The target was a YqcC-like domain-containing protein from Saccharophagus degradans.

Target sequence: MDLRANQLLSLLMDLEMHLRSASLWQAQLPSQAALASTQPFCVDTLEFQQWLQFVFIPRLRVLAETGQPLPLLCNVAPMVSDGDVFTGVNARAEIVHTLEQIDALISN

Starting nanobody, numbered sequentially along its chain: QVQLVESGGALVQPGGSLRLSCAASGFKYPRLFLRWYRQAPGKEREWVAGMIALDGGTSYEDSVKGRFTISRDDARNTVYLQMNSLKPEDTAVYYCNVKSLRNYWGQGTQVTVSS

Here is the predicted structure of the unmutated complex.
Amino acid sequence: MDLRANQLLSLLMDLEMHLRSASLWQAQLPSQAALASTQPFCVDTLEFQQWLQFVFIPRLRVLAETGQPLPLLCNVAPMVSDGDVFTGVNARAEIVHTLEQIDALISN
Amino acid sequence: QVQLVESGGALVQPGGSLRLSCAASGFKYPRLFLRWYRQAPGKEREWVAGMIALDGGTSYEDSVKGRFTISRDDARNTVYLQMNSLKPEDTAVYYCNVKSLRNYWGQGTQVTVSS
């Protein structure tokens, strides 16, 4: 068992909690077109919080739960800390901190 | 400044193969999705293939499944589309797309499949 798996699962739970607290967690699945972007120019309806909820968290959770290798590098926190993503959002600092911990855990 | 530059488009006979390249530069933030689109004359641009950058998961439009393969070389910041068993209906301008904070597009490279 990868010693990082339990830590990662805990951090993913914290990330979900902070996204829910910030009202960035949605109940309805995005369309397959949004996930794959099958439409012409200018189509991108998958926002960063949706990517976290529907791609990042579930794919990492599966890797951790099944004992599979984690990605070699992860550097997602700067999307929030350096960019305009989630500007003014409640719990932004907690989201950044949790993402920094995930980045460090995976990239170690 | 983010740039995507496609290359490798050519004139080829039916049944031939080509490999397209998309050289990426200037990305400050993670690339989330890597994709290829194409646009035939008089038609809308359509999605061809995609990859989830986090874990390399791929997907393909039905008409290219088994013939086209998306891949990447992270050391060269390059995305590829290997196209085998080419048909006249594959004739199009092929565009590289990368989703990061925004969608970024290349200029396109022309693929022509004709006798």

All structures and outcomes described here were computed, and none was checked by experiment.

## Trial 1: Tyr29 and Leu54

Following the edits Tyr29 to Val and Leu54 to Arg in the starting nanobody, the first template, the predicted complex was far less stable. In the template, Tyr29 of CDR1 had rested on the target's Pro78, Met79 and Asp82, and Leu54 of CDR2 on its Phe56 and Leu60. The variant could not be placed reliably. Shrinking one contact or bringing charge to the other, nonpolar one may have been responsible.

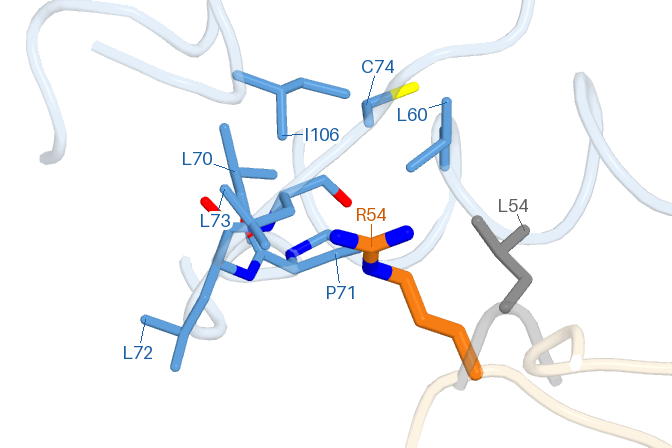
Leu54 to Arg, overlaid on the earlier pose near target Leu60, Pro71 and Leu73, with the old side chain gray, the new one orange and target residues blue. Throughout, dashed lines are the polar contacts of just the one model drawn; the text counts only contacts that most of the models share.

## Trial 2: Tyr29 and Leu54

Tyr29 to Phe with Leu54 to Phe amounted to a large downgrade in predicted binding. The first edit removed a hydroxyl from a residue touching the target's Asp82, and the second enlarged the side chain against its Phe56 and Leu60. No dependable pose emerged, and the two effects could not be separated.

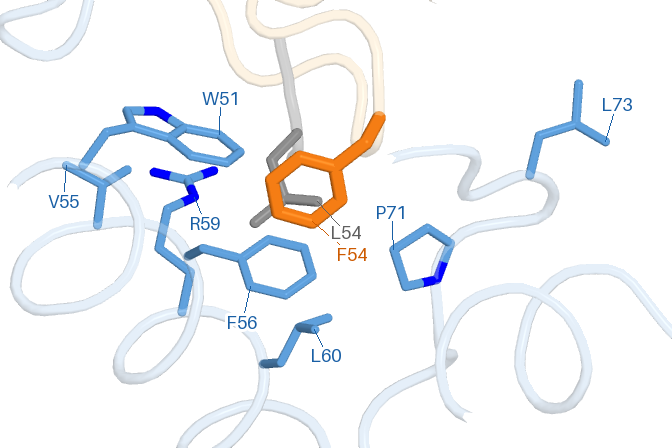
Leu54 to Phe among target Trp51, Phe56, Arg59 and Leu60.

## Trial 3: Ile52 and Leu101

According to the prediction, the variant with Ile52 to Val and Leu101 to Glu bound better than the template. In CDR2, Val52 kept isoleucine's contacts with the target's Val55 and Arg59 and added Phe41. In CDR3, Glu101 only grazed target Met79, against which leucine had packed.

Binder Tyr29, Pro30 and Leu54 also reached target Gly83, Val76 and Pro71, respectively, while binder Trp47 left target Thr38. The pair may have let the loops settle more closely, and both edits entered the template.

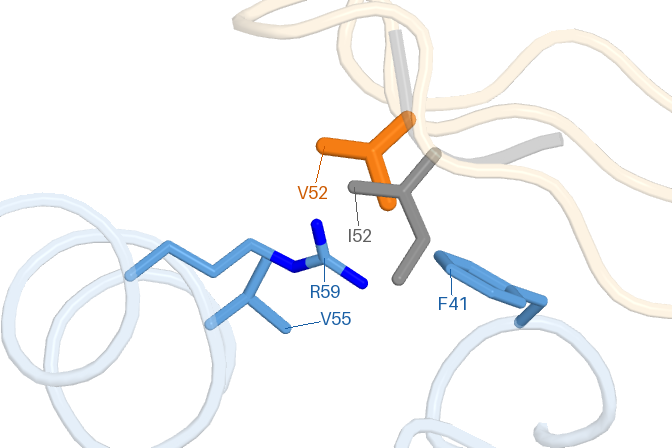
Ile52 to Val beside target Phe41, Val55 and Arg59.

## Trial 4: Leu54 and Asp55

Swapped into the template, Leu54 to Phe and Asp55 to Glu severely impaired predicted binding. Leu54 had touched the target's Phe56, Leu60 and Pro71, while its CDR2 neighbor Asp55 formed a salt bridge with target Arg59. Glutamate kept the charge but carried it one carbon farther out, possibly spoiling that geometry. Without a credible pose, this remained conjecture.

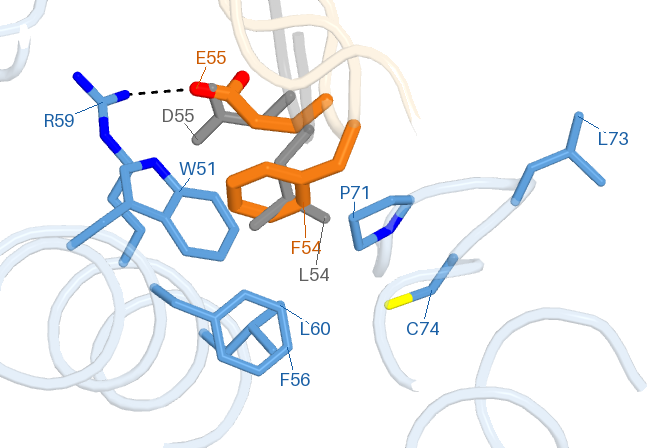
Leu54 to Phe and Asp55 to Glu near target Phe56, Arg59, Leu60 and Pro71.

## Trial 5: Leu54 and Glu101

When Leu54 to Phe and Glu101 to Gly were modeled, the complex was strongly destabilized. Phe54 lay against the target's Trp51, Phe56, Arg59 and Leu60, though not Pro71, and Gly101 brushed target Met79 as lightly as glutamate had. Binder Pro30 gained target Pro78, and Asp55 stopped packing against Arg59. These modest changes did not explain so large a loss, although glycine may have loosened CDR3.

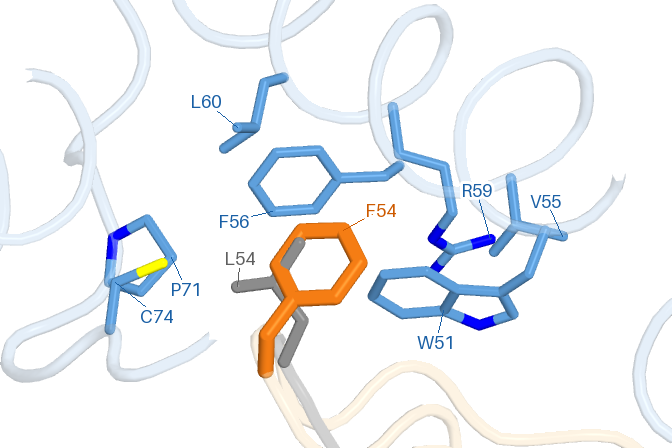
Leu54 to Phe with target Trp51, Phe56, Arg59 and Leu60.

## Trial 6: Pro30 and Ser100

Following Pro30 to Asp and Ser100 to Ile, the predicted complex was much less stable. Pro30 of CDR1 had sat against the target's Asn75, Val76 and Met79, while Ser100 of CDR3 scarcely reached Met79. The variant's placement was uncertain. Exchanging a rigid ring for a carboxylate on a largely nonpolar surface was a plausible cost, as was added bulk at position 100.

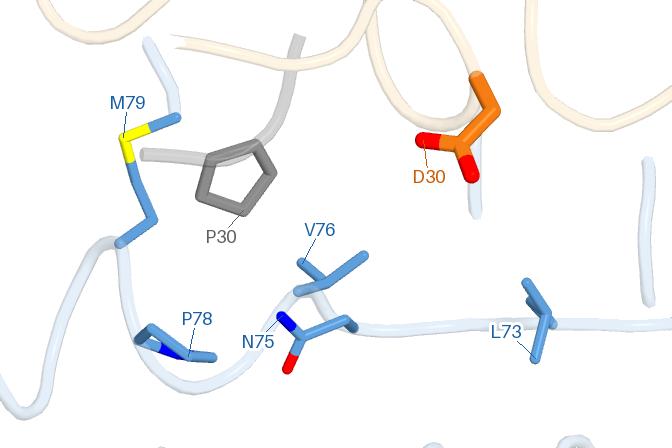
Pro30 to Asp, overlaid on the earlier pose beside target Asn75, Val76 and Met79.

## Trial 7: Leu32

Leu32 to Ala, on its own, was a major downgrade in predicted binding. This CDR1 leucine had nestled among the target's Phe48, Trp51 and Met79, and no reliable pose was found without it. A lone methyl group probably could not fill that hydrophobic space.

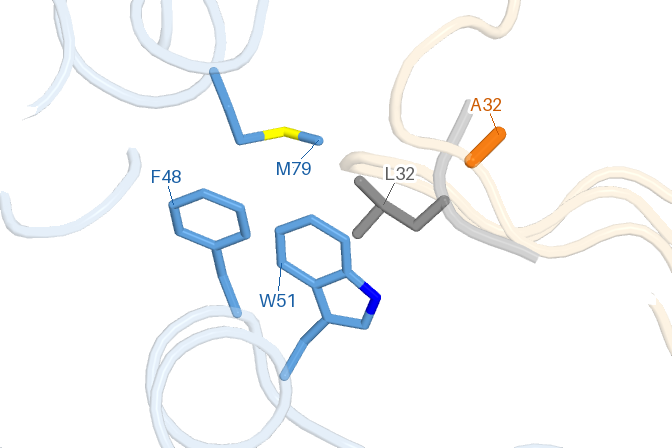
Leu32 to Ala, overlaid on the earlier pose among target Phe48, Trp51 and Met79.

## Trial 8: Phe33 and Ser59

The variant with Phe33 to Arg and Ser59 to Asp was predicted to bind far worse than the template. Phe33 of CDR1 had packed among the target's Phe41, Leu46, Trp51 and Val55, and Ser59 of CDR2 had also touched Phe41. No convincing pose remained. Both edits brought charge to nonpolar surface, where the cost of shedding water would probably go unpaid.

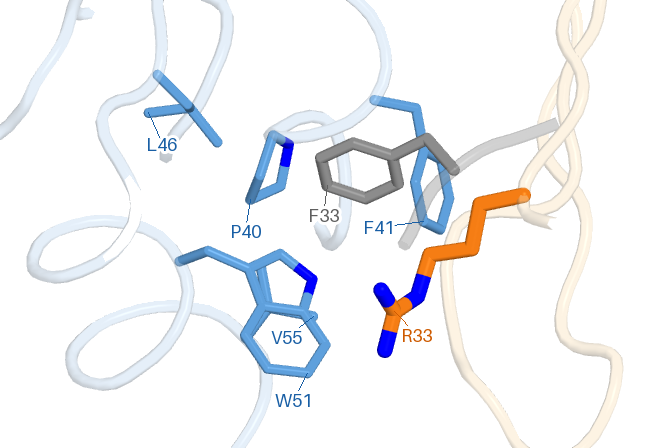
Phe33 to Arg, overlaid on the earlier pose among target Phe41, Leu46, Trp51 and Val55.

## Trial 9: Phe33 and Asp55

Introduced into the template, Phe33 to Leu and Asp55 to Glu sharply weakened predicted binding. Leucine kept position 33 hydrophobic but lacked the broad ring that had met the target's Phe41 and Trp51, while glutamate again lengthened the partner of target Arg59. The pose was unresolved, and either edit could have been the cause.

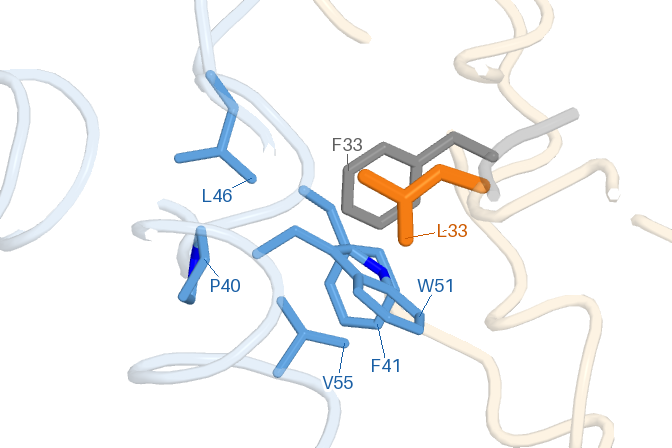
Phe33 to Leu near target Phe41, Leu46, Trp51 and Val55.

## Trial 10: Leu54

When Leu54 to Phe was modeled alone, the complex was stabilized. The ring retained leucine's contacts with the target's Phe56, Leu60 and Pro71 and added Trp51 and Arg59, apparently filling the site more completely. Binder Pro30 gained target Pro78, Trp47 regained target Thr38, and Asp55 kept its salt bridge while losing its packing against Arg59. Phe54 joined the template.

This pointed to Asp55 to Glu and Glu101 to Gly as the liabilities in trials 4 and 5, at least alongside Phe54. Trial 2 cast similar suspicion on Tyr29 to Phe, though on an earlier template.

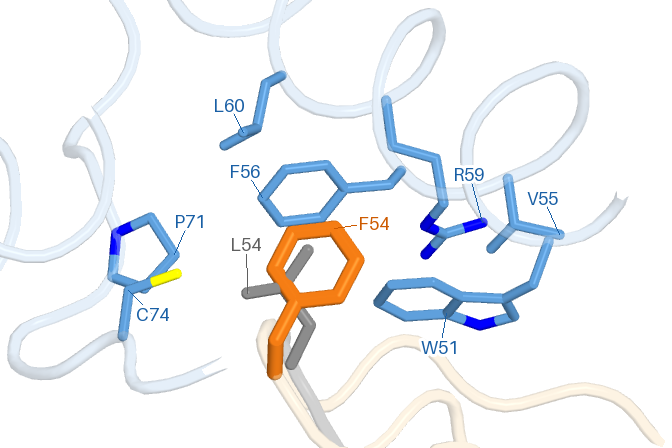
Leu54 to Phe among target Trp51, Phe56, Arg59, Leu60 and Pro71.

## Trial 11: Arg35 and Asp55

Following Arg35 to Lys and Asp55 to Gly, the predicted complex lost much of its stability. Arg35 of CDR1 had hydrogen-bonded to the target's Ser37, and Asp55 had paired with its Arg59. The variant had no trustworthy pose. Glycine could not form the salt bridge, and lysine offered fewer hydrogen-bond donors than arginine, so two polar anchors may have suffered together.

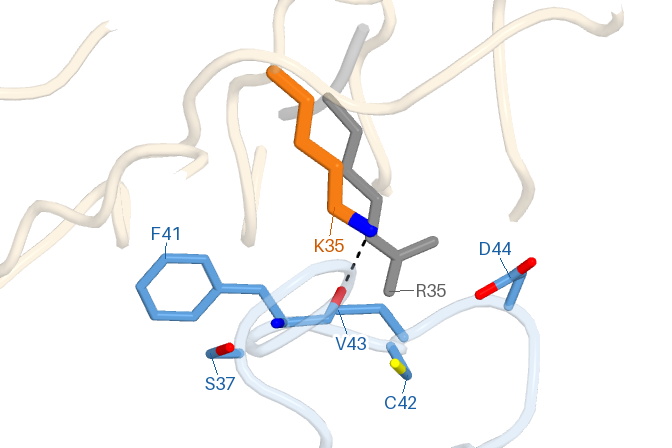
Arg35 to Lys near target Ser37, Phe41, Val43 and Asp44.

## Trial 12: Phe33

Phe33 to Asp was a steep downgrade in predicted binding. The template's ring had rested on the target's Leu46, Trp51 and Val55, whereas the variant could not be positioned with confidence. This single edit showed that position 33 mattered, presumably because a short, charged side chain was a poor match for that hydrophobic patch.

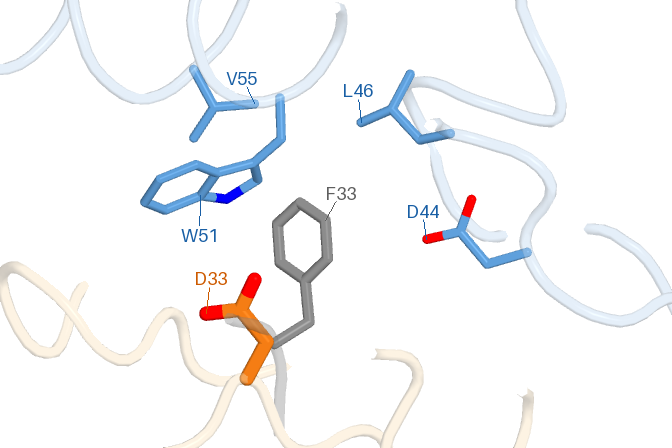
Phe33 to Asp, overlaid on the earlier pose near target Leu46, Trp51 and Val55.

## Trial 13: Asp55 and Asn103

According to the prediction, the variant with Asp55 to Thr and Asn103 to Asp bound much worse than the template. Thr55 touched the target's Arg59 but could not form a salt bridge. In CDR3, Asn103 had lain against target Val43 and Asp44, whereas Asp103 sat near the like charge of target Glu47. The pose shifted, and binder Val52 lost Arg59. An attraction had seemingly been traded for a repulsion.

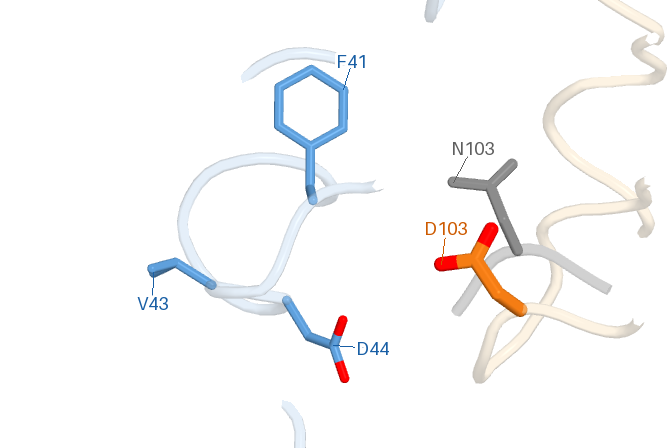
Asn103 to Asp near target Phe41, Val43 and Asp44.

## Trial 14: Arg31 and Ser59

Swapped into the template, Arg31 to Ile and Ser59 to Gly boosted predicted binding. Position 31 in CDR1 had no consistent target contact before or after, and Gly59 only skimmed target Phe41, which serine had not steadily touched in this template.

The pose shifted, however. Binder Phe33 gained Phe41, and Arg35 left target Ser37 to hydrogen-bond with the backbone of Phe41 and Val43, while binder Tyr37 lost its bond to the Ser37 backbone. The benefit was probably indirect and could not be assigned to either edit. Both were carried forward.

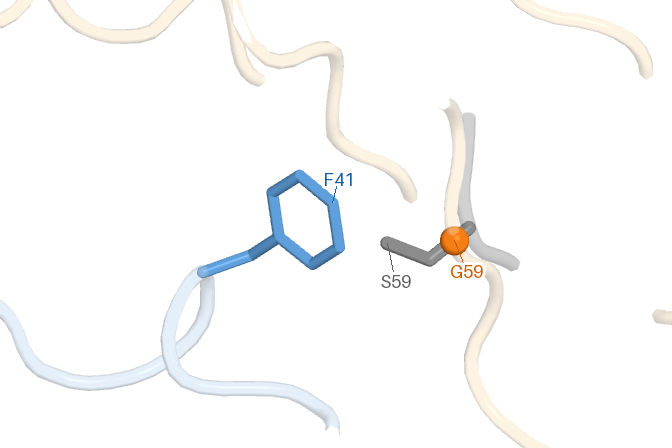
Ser59 to Gly beside target Phe41.

## Trial 15: Asp55 and Gly57

When Asp55 to Leu and Gly57 to Ile were modeled, the complex was greatly destabilized. Leu55 touched the target's Val55 instead of pairing with Arg59, and Ile57 lost glycine's faint contacts with target Phe41 and Arg59. The binder moved, and its Phe33 lost target Phe41 and Leu46. Added hydrophobic bulk in CDR2 apparently did not replace the salt bridge.

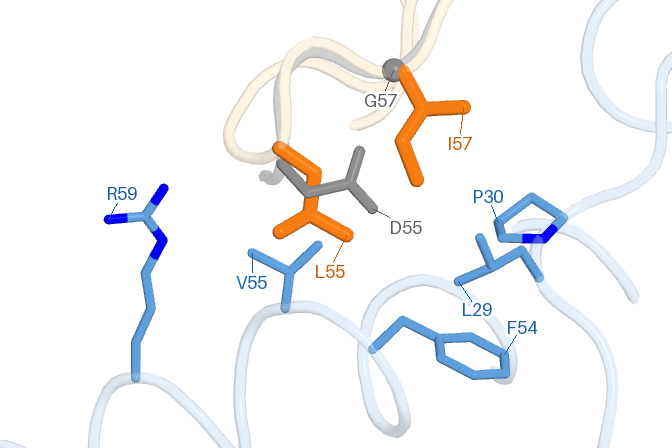
Asp55 to Leu and Gly57 to Ile near target Val55 and Arg59, with the old binder overlaid on the new pose.

## Trial 16: Pro30 and Phe33

Following Pro30 to Val and Phe33 to Tyr, the predicted complex was far less stable. Val30 kept the target's Asn75, Val76 and Met79 but lost Pro78. Tyr33 kept target Phe41 and Trp51 but lost Leu46 and Val55, and binder Lys99 lost its hydrogen bond to the Leu46 backbone. The added hydroxyl may have fitted the nonpolar patch poorly, though losing proline could also have mattered.

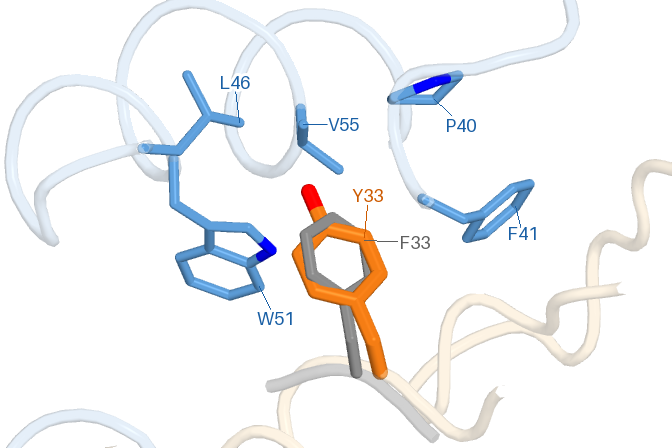
Phe33 to Tyr among target Phe41, Leu46, Trp51 and Val55.

## Trial 17: Pro30 and Glu101

Pro30 to Leu with Glu101 to Leu was a large downgrade in predicted binding. Leu30 held the target's Val76 and Met79 but gave up Asn75 and Pro78. Leu101 packed against target Met79 and Val85, where glutamate had made only a glancing contact. That extra packing did not rescue the pair, perhaps because proline's compact ring had shaped CDR1.

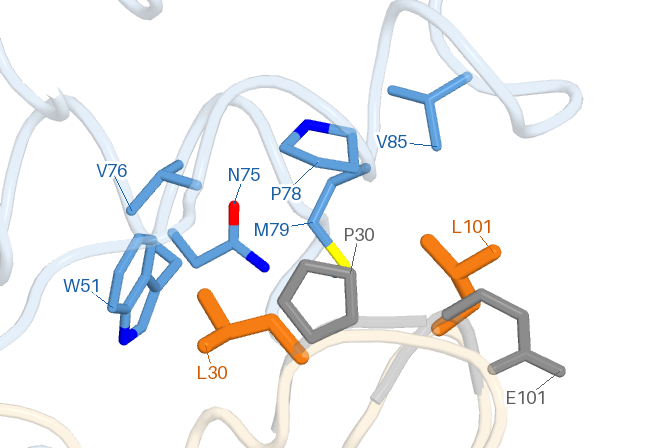
Pro30 to Leu and Glu101 to Leu near target Val76, Pro78, Met79 and Val85.

## Trial 18: Leu32 and Gly59

The variant with Leu32 to Thr and Gly59 to Leu was predicted to bind far worse than the template. Of leucine's three target partners, Thr32 kept Trp51 and lost Phe48 and Met79, while Leu59 found no steady contact. Binder Phe33 lost target Val55, and Arg35 and Tyr37 lost hydrogen bonds to the target's Val43 backbone and Asp44, respectively. As with alanine, a smaller residue 32 probably underfilled its site, although Leu59 may have contributed.

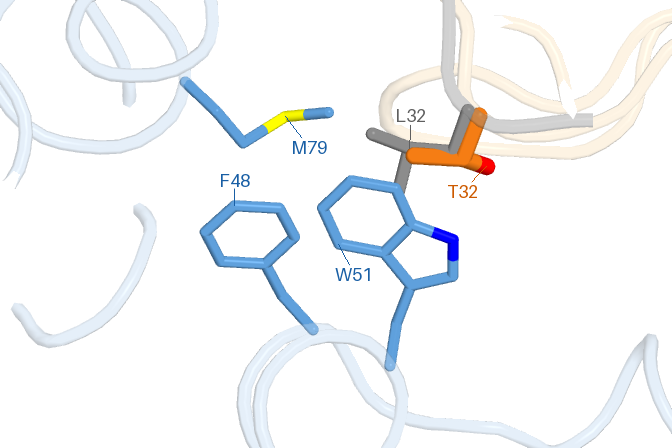
Leu32 to Thr beside target Phe48, Trp51 and Met79.

## The design and its target

The best design was the template from trial 14, carrying Arg31 to Ile, Ile52 to Val, Leu54 to Phe, Ser59 to Gly and Leu101 to Glu. It was predicted to bind far better than the starting nanobody, with a confidently modeled interface.

Final sequence: QVQLVESGGALVQPGGSLRLSCAASGFKYPILFLRWYRQAPGKEREWVAGMVAFDGGTGYEDSVKGRFTISRDDARNTVYLQMNSLKPEDTAVYYCNVKSERNYWGQGTQVTVSS

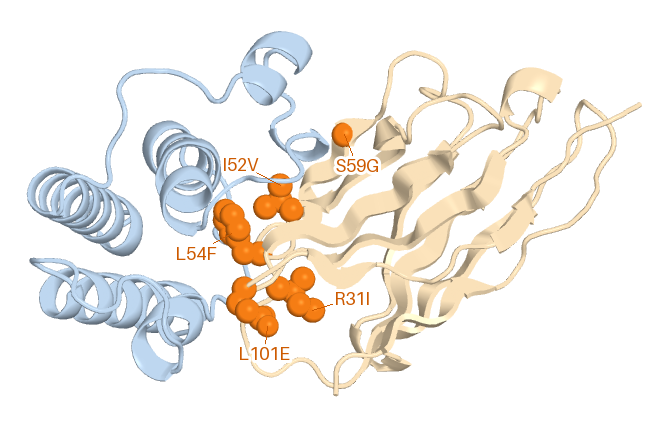
The whole final complex, with the target pale blue, the binder pale orange and the side chains that differ from the start as orange spheres.

The predictions favored close hydrophobic packing around the target's helical Trp51. The binder supplied leucine at 32 for target Phe48 and Met79, phenylalanine at 33 for Phe41, Leu46 and Val55, and phenylalanine at 54 for Phe56, Leu60 and Pro71. Single edits supported these three choices. Evidence from paired edits also favored Pro30 against the target's Asn75 to Met79 stretch, Tyr29 by its Asp82, Val52 with Glu101, and Ile31 with Gly59.

Polar contacts completed the favored interface. Binder Asp55 paired with target Arg59, and every variant that replaced it fared much worse, though always with a second edit. Binder Arg35, Tyr37, Lys99 and Asn103 hydrogen-bonded to the target between Phe41 and Leu46, mostly through its backbone.

The predictions argued against shrinking residue 32 or putting charge at 33. Less directly, they disfavored other replacements of Phe33, the loss of Pro30 or Asp55, glycine at 101, and an acid at 103 near the target's Glu47.